# An antibody Fv against a DUF2188 domain-containing protein

The target was a DUF2188 domain-containing protein from Bacillaceae.

Target sequence: MSRMIVTVKRGKKWANILDGNYRSSSTHLTQQDAIEVAKNRAQQKGYEHVIYRKDGTIREVNKYLPLTIQK

Starting Fv, numbered sequentially along each chain: VH: EVQLVESGGNLVQPGGSLRLSCEVSGFTIRFYYLSWVRQAPGQGLEWLSIILNSGKTHYAESVKDRFTISRPDSKNTLYLQMNSLRAEDTGTYFCARSPGGEGSGMDVWGQGTTVTVSS VL: DIQMTQSPSSLSASVGDRVTITCQASQDISDDLNWYQQKPGKAPKLLIYGADTLQTGVSSKFSGSGSGTHFTLTISSLQPEDIATYYCQQDYTPVSSFGGGTKVEIK

Here is the predicted structure of the unmutated complex.
């Protein structure tokens, strides 16, 4: 099962919804602000980040890899 | 183009079973929430069930334990399995999608399929 | 479950009239209230989501307002193509519900 975080229009605001949740984990006045917060979380977890347009279509889907550590 | 097409509506006897299908096209099904909504003849809309992009399911109390929503991984199809059908289950059944959770609405709907439960 | 009470159940108005439909929730649902238009024999069409946000491609003659428990849909100038039944729907919880509908007709 692919894990994902979504950024979607919610009323006048933009919501981030964490994997497995129904209700938003955060809301933001702009899509850019919502994307930035969700991107940070998706990068940490290696999740897909799904970004929707205002009309409900997919704008983009990003997959982030965890940091590669050489120690 | 985005489409949802319901099928499987039929005439069935009380106590019978029926499986409805909703074929999707024009979008990636796993990124959306999917719902079933019905409408009895001359009546209003009744929300029945939703399956989240995670696979979690929820049901209206009126159909809980009789209806099962599913979205098999290998198909572009949403299903509604209806068991122990009653006369009050007669109506038109729609599938619909949502891009997210609360405050998103159901932005695209199918045309509906008609179920009649009658002796 | 959350009950949605919609009023009036029907109304008749003249072409050009401003029409207002109300929806009341049995508990606070924030702004998680959506409005749909349904013409006879057709699937519902989303008009307004999140209480006040116009869906892409929907005429700006439709507007929504409210939060908490009281919500309104307004049609600024009623036209023959607006003859339909209008429904509110809460999606505050994953267990959703619709109002009973408001049938709008032309006098």
């Amino acid at each position: 099962m692919s894990r994902m975080i979504v950024t979607v229009k919610r009323g006048k605001k933009w919501a981030n919804i964490l994997d497995g949740n129904y209700r938003s984990s955060s809301t933001h006045l702009t899509q850019q602000d919502a994307i930035e917060v969700a991107k940070n979380r998706a990068q940490q977890k290696g999740y897909e980040h799904v970004i929707y347009r205002k009309d409900g279509t997919i704008r983009e889907v990003n997959k982030y890899l965890p940091l590669t550590i050489q120690k | 183009e985005v489409q949802l097409v319901e099928s499987g509506g039929n005439l069935v006897q009380p106590g019978g079973s029926l499986r409805l299908s909703c074929e999707v096209s024009g979008f990636t099904i796993r990124f959306y929430y999917l719902s079933w909504v019905r409408q009895a003849p001359g009546q209003g809309l009744e929300w029945l069930s939703i399956i989240l992009n995670s696979g979690k399911t929820h049901y209206a109390e009126s159909v809980k334990d009789r209806f099962t929503i599913s979205r098999p991984d290998s198909k572009n199809t949403l299903y509604l399995q209806m068991n122990s059908l009653r006369a009050e289950d007669t109506g038109t059944y729609f599938c619909a999608r949502s891009p997210g959770g609360e405050g998103s609405g159901m932005d695209v709907w199918g045309q509906g399929t008609t179920v009649t439960v009658s002796s | 479950d959350i009950q949605m009470t919609q009023s009036p159940s029907s109304l008749s108005a003249s072409v050009g009239d401003r029409v207002t439909i109300t929806c009341q929730a049995s508990q606070d649902i924030s702004d998680d209230l959506n409005w749909y238009q349904q013409k006879p024999g057709k699937a519902p069409k989303l008009l307004i989501y999140g209480a006040d946000t116009l869906q892409t491609g929907v005429s700006s003659k439709f507007s929504g307002s409210g939060s908490g428990t009281h919500f309104t849909l307004t049609i600024s100038s009623l036209q023959p193509e607006d003859i339909a039944t209008y429904y509110c729907q809460q999606d505050y919880t994953p267990v959703s519900s619709f109002g009973g509908g408001t049938k709008v007709e032309i006098k």

Every structure and outcome here came from a prediction model, and none was measured in a laboratory.

## CDR-H2, the light-chain loops and the target's arginines

The first mutant combined heavy-chain Asn53→Tyr + light-chain Asp32→Glu + light-chain Thr53→Ser. Asn53 had rested on target Met4, Asp32 had formed salt bridges with target Arg10 and Arg23, and Thr53 had lain against target Gly11. Predicted affinity rose, and this became the running best. The tyrosine spread over target Met4, Val6 and Asp19, the glutamate paired with Arg23, and the serine stayed on Gly11. Broader hydrophobic coverage may have helped, but no single mutation could be credited.

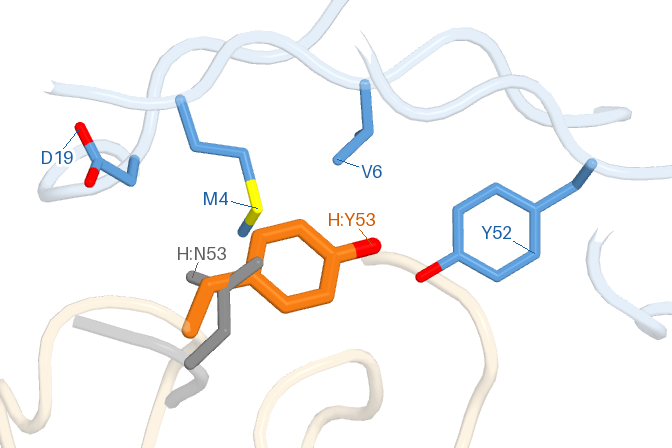
Heavy-chain Asn53→Tyr, with the old side chain in gray, the new one in orange, and target Met4, Val6, Asp19 and Tyr52 in blue. Only one of the repeated predictions is pictured each time, with dashes for its possible hydrogen bonds; the text follows the consensus of the predictions, so the two can differ.

Next came Tyr33→Trp + Gly101→Tyr + Glu102→Tyr, all heavy-chain mutations. Tyr33 had hydrogen-bonded to the backbone of target Asn21 and Tyr22, and Gly101 had grazed target Ile17 and Tyr22. Glu102 had engaged target Arg10, Arg23 and Ser24. The mutant was a poorer predicted binder and was dropped. The model could not place it reliably, so added bulk and lost charge remained untested explanations.

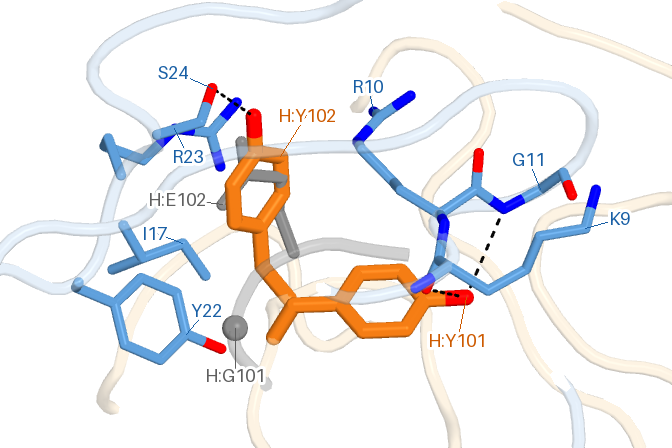
Heavy-chain Glu102→Tyr and Gly101→Tyr, with target Arg10, Ile17, Tyr22, Arg23 and Ser24.

Light-chain Ser53→Ala removed a hydroxyl from the residue lying against target Gly11. The modelled interaction got stronger, and alanine was carried forward. It still touched Gly11, while heavy-chain Gly103 and Ser104 gained hydrogen bonds to the backbone of target Gly11 and Lys9, respectively. A small nonpolar group probably let this target loop settle against CDR-H3.

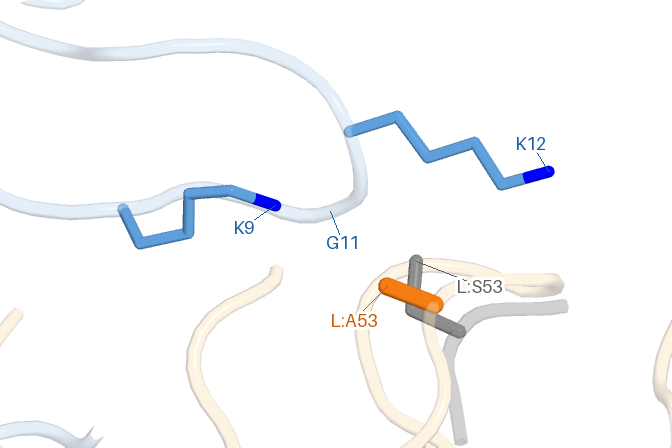
Light-chain Ser53→Ala beside target Lys9, Gly11 and Lys12.

## The heavy chain around target Tyr22 and Gly56

Heavy-chain Ile50→Tyr enlarged a residue that had only brushed target Tyr22. Predicted affinity fell, so isoleucine stayed. The ring made no closer contact, and hydrogen bonds from heavy-chain Tyr33 to target Tyr22 and from heavy-chain Glu102 to target Ser24 disappeared. It may have displaced its neighbours.

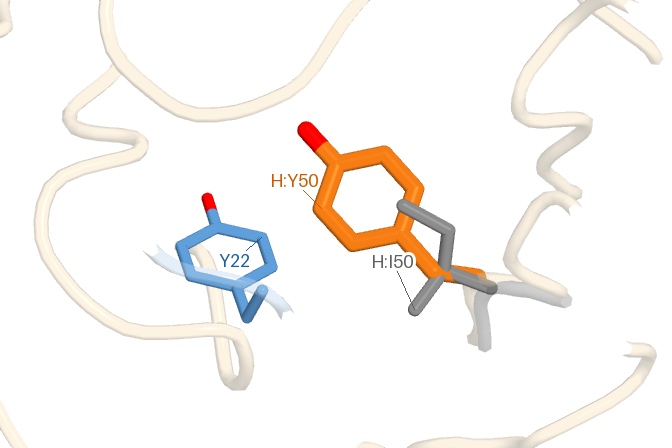
Heavy-chain Ile50→Tyr near target Tyr22.

Heavy-chain Gly101→Val put a branched side chain where glycine had skimmed target Ile17 and Tyr22. This mutant was far less likely to bind, by the model, and was discarded. As with the earlier mutant carrying tyrosine here, no dependable binding pose emerged. The loop may have needed glycine's small size or backbone freedom.

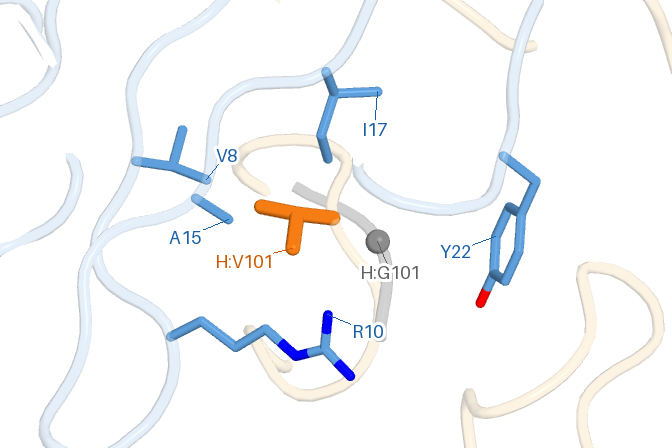
Heavy-chain Gly101→Val with target Val8, Arg10, Ala15, Ile17 and Tyr22.

The following mutant carried heavy-chain Pro99→Met + light-chain Thr56→Lys + light-chain Tyr92→Asp. Pro99 had sat against target Val8, Tyr52 and Gly56, Thr56 against target Asp55, and Tyr92 against target Arg23. It was far inferior by the score and was set aside. Methionine reached only Gly56, lysine stayed on Asp55, and aspartate formed a salt bridge with Arg23. CDR-H3 lost its bonds to target Lys9 and Gly11, which may have mattered, though blame could not be divided among the mutations.

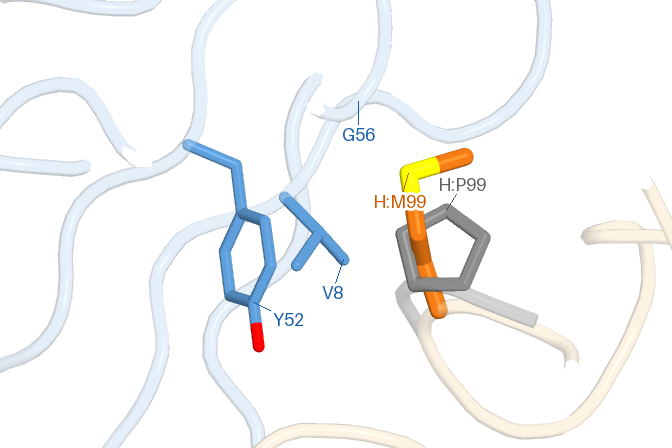
Heavy-chain Pro99→Met with target Val8, Tyr52 and Gly56.

Heavy-chain Asp107→Thr altered a residue at the fringe of target Asp55 and Gly56. The modelled interaction became much weaker, and aspartate was retained. Threonine had no lasting target contact, heavy-chain Ser104 lost its bond to target Lys9, and light-chain Asp31 lost its salt bridge to target Arg10. These indirect effects suggested that Asp107 supported the shape of CDR-H3.

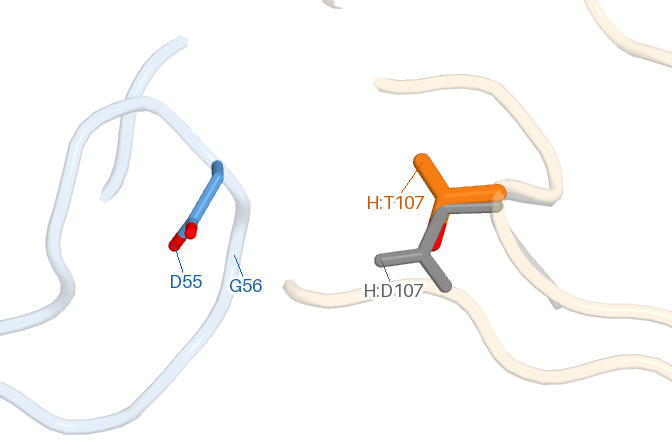
Heavy-chain Asp107→Thr near target Asp55 and Gly56.

## The target's loops at Asp19, Gly11 and Gly56

Heavy-chain Ser54→Asn replaced a serine that had hydrogen-bonded to the backbone of target Asp19. The result was a better predicted binder and the new running best. Asparagine lay against target Asp19 and Gly20 without those bonds. Elsewhere, heavy-chain Tyr32 met target Ile58, and heavy-chain Glu102 regained a salt bridge to target Arg23. The benefit may have come from a small shift in overall fit.

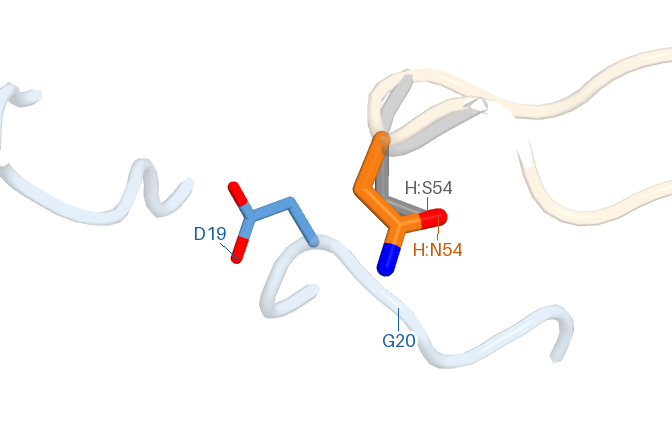
Heavy-chain Ser54→Asn beside target Asp19 and Gly20.

Light-chain Ala53→Asp brought a charge to the contact with target Gly11. Predicted affinity fell sharply, and alanine was kept. Aspartate formed a salt bridge with target Lys9, but the backbone bond between heavy-chain Gly103 and Gly11 vanished. Together with alanine's advantage over serine, this suggested that a snug nonpolar fit mattered more here than an ion pair.

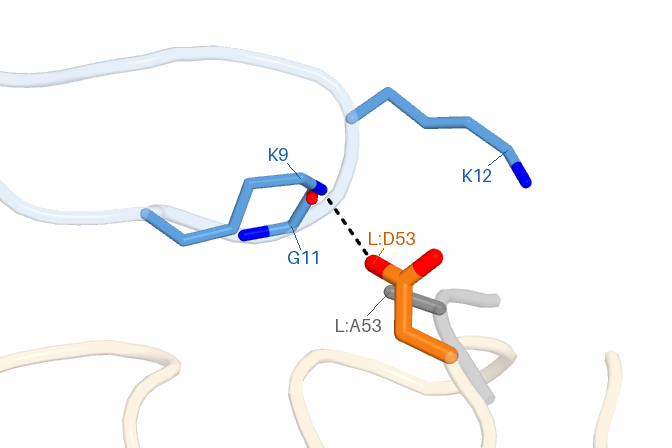
Light-chain Ala53→Asp with target Lys9, Gly11 and Lys12.

Heavy-chain Pro99→Leu changed the proline, then touching target Tyr52 and Gly56, on its own. The mutant was a much poorer predicted binder and went no further. Leucine kept those contacts and added target Val8, yet CDR-H3 lost its bonds to target Lys9 and Gly11, as in the methionine mutant. Proline's rigid ring probably held the loop in a useful shape.

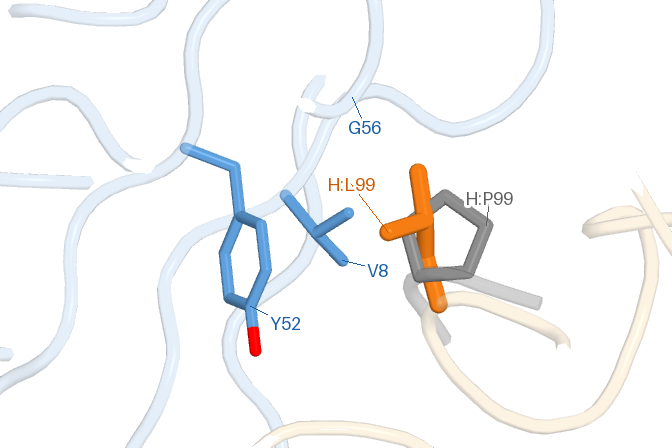
Heavy-chain Pro99→Leu with target Val8, Tyr52 and Gly56.

## Target Tyr22 and Asp55

Light-chain Asp91→Thr neutralized a residue whose backbone had hydrogen-bonded to target Tyr22. It was superior by the score and became the running best. That bond persisted, and heavy-chain Glu102 now packed against Tyr22, although heavy-chain Tyr33 lost its bonds to the target backbone. Removing a charge with no salt-bridge partner on the target may have made this region easier to bury.

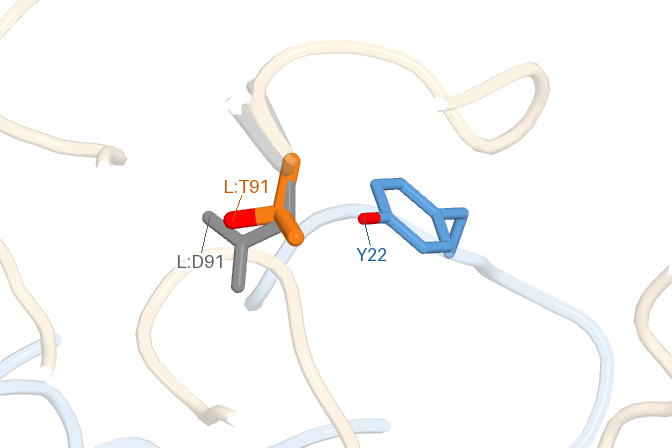
Light-chain Asp91→Thr beside target Tyr22.

Heavy-chain Leu52→Ile moved the branch point of a side chain resting on target Tyr22. The modelled interaction weakened greatly, so leucine remained. Isoleucine made only glancing contact with target Asp19 through Tyr22, and the CDR-H3 bonds to target Lys9 and Gly11 were lost. Shape seemed to matter here, since the two residues are similarly hydrophobic.

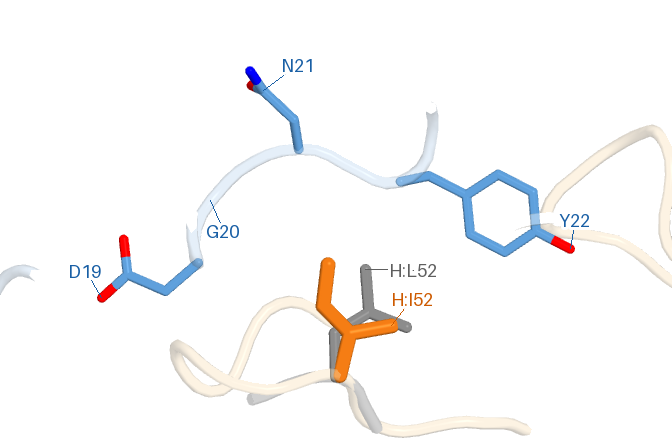
Heavy-chain Leu52→Ile with target Asp19, Gly20, Asn21 and Tyr22.

Light-chain Thr56→Lys was then tested alone, at the contact with target Asp55. Predicted affinity dropped, and the running best was unchanged. Lysine formed a salt bridge with Asp55, while heavy-chain Ser104 lost its bond to target Lys9. An ion pair near the edge of an interface competes with water, so this one may have offered little in return.

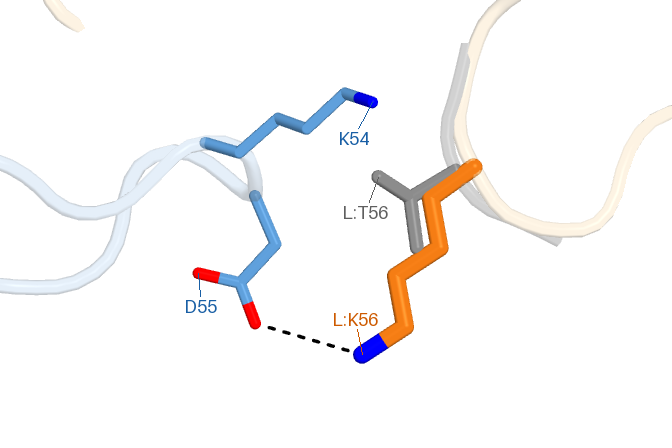
Light-chain Thr56→Lys near target Lys54 and Asp55.

Light-chain Pro94→Arg substituted a long, charged residue for a proline lying on target Tyr22. By the model, binding became much less likely, and the mutation was rejected. Arginine touched Tyr22 and bonded to it through its backbone, but heavy-chain Tyr33 and Leu52 no longer packed against that tyrosine. It apparently disrupted a pocket shared by both chains.

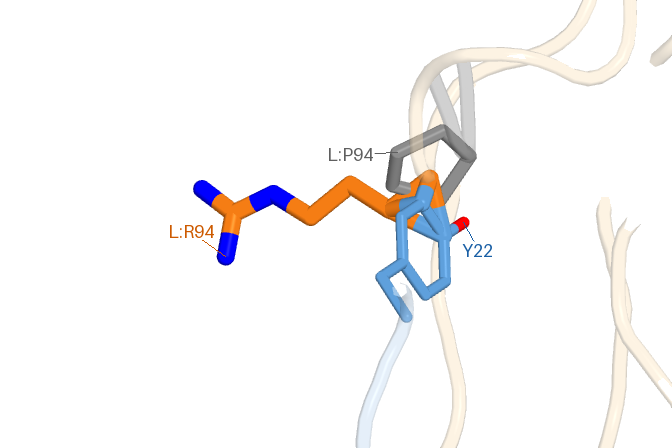
Light-chain Pro94→Arg beside target Tyr22.

## Around target Arg10 and Ile17

Light-chain Gly50→Asn added a side chain where glycine had just reached target Gly11. Predicted affinity was essentially unchanged, and glycine stayed. Asparagine hydrogen-bonded to target Arg10 and packed against Gly11, while the CDR-H3 bonds to target Lys9 and Gly11 disappeared. Gains and losses may have cancelled.

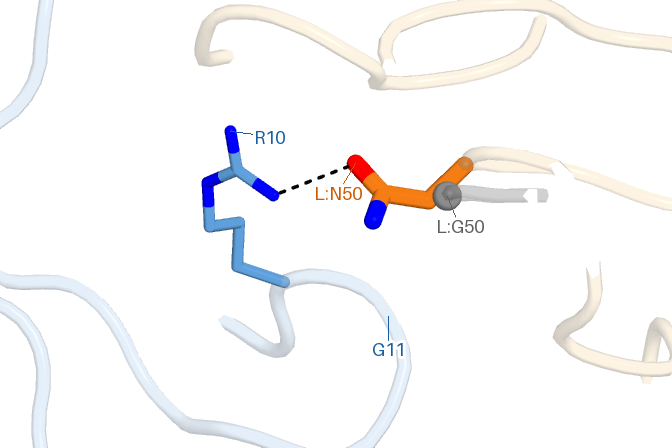
Light-chain Gly50→Asn with target Arg10 and Gly11.

Heavy-chain Gly100→Ile replaced a glycine in faint contact with target Val8, Lys9 and Ile17. The mutant was far inferior by the score and was not kept. Its pose was too uncertain to interpret, but this position, like its neighbour Gly101, may have tolerated neither bulk nor a stiffer backbone.

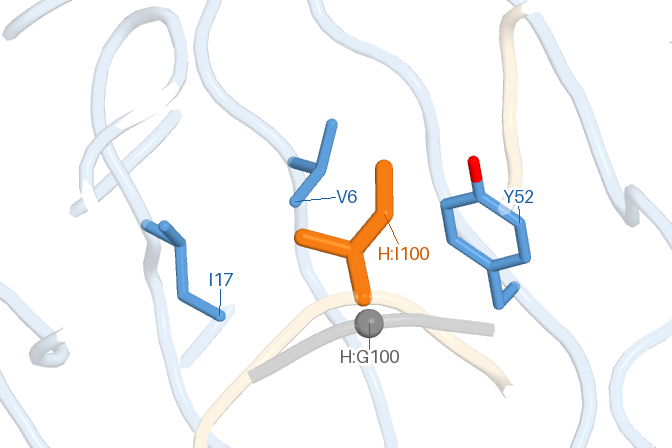
Heavy-chain Gly100→Ile with target Val6, Ile17 and Tyr52.

Light-chain Asp31→Trp exchanged a salt-bridge partner of target Arg10 for an aromatic residue. Predicted affinity fell steeply, leaving aspartate in place. Tryptophan packed against Arg10, but the salt bridge was gone, along with the CDR-H3 bonds to target Lys9 and Gly11. Ring contact seemed a poor substitute for charge pairing here.

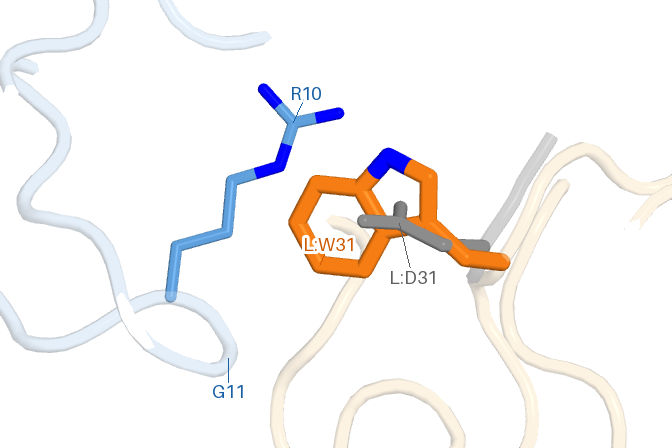
Light-chain Asp31→Trp with target Arg10 and Gly11.

## The interface as a whole

The best design carried heavy-chain Asn53→Tyr + Ser54→Asn and light-chain Asp32→Glu + Thr53→Ala + Asp91→Thr. It was a far better predicted binder than the starting Fv, with a confidently modelled interface.

Final sequence: VH: EVQLVESGGNLVQPGGSLRLSCEVSGFTIRFYYLSWVRQAPGQGLEWLSIILYNGKTHYAESVKDRFTISRPDSKNTLYLQMNSLRAEDTGTYFCARSPGGEGSGMDVWGQGTTVTVSS VL: DIQMTQSPSSLSASVGDRVTITCQASQDISDELNWYQQKPGKAPKLLIYGADALQTGVSSKFSGSGSGTHFTLTISSLQPEDIATYYCQQTYTPVSSFGGGTKVEIK

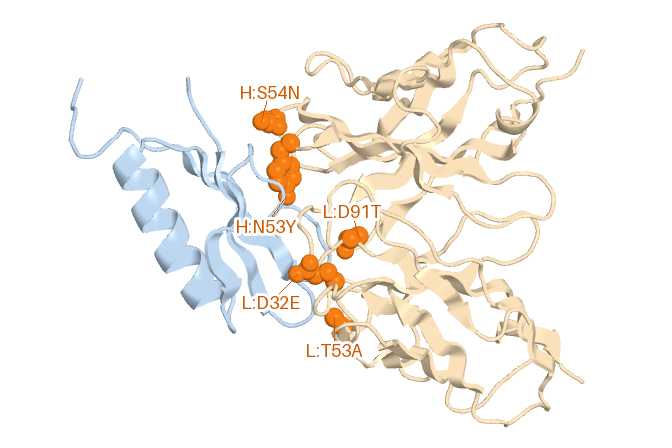
The final complex, with the target in pale blue, the binder in pale orange and side chains that differ from the start as orange spheres.

The predictions favored acidic residues facing target Arg10 and Arg23, supplied by heavy-chain Glu102 and light-chain Asp31 and Glu32. Aromatic heavy-chain Phe31, Tyr32 and Tyr53 covered the target's hydrophobic face at Met4, Val6, Val50, Tyr52, Ile58 and Val61, with heavy-chain Arg30 pairing with target Glu48, although none of these binder positions was tested alone. Target Tyr22 was best served by closely fitting heavy-chain Tyr33 and Leu52 and light-chain Pro94, with neutral light-chain Thr91 alongside.

The model also preferred small, nonpolar light-chain Ala53 against target Gly11 and asparagine at heavy-chain position 54 beside target Asp19. It favored keeping heavy-chain Pro99, Gly100, Gly101 and Asp107, which probably shaped CDR-H3 to bond with the backbone of target Lys9 and Gly11. The changes it disfavored were bulk in that loop, reshaping the pocket around target Tyr22, removing an acid from beside target Arg10, and adding charges opposite target Lys9 or Asp55, where new salt bridges came with lower predicted affinity.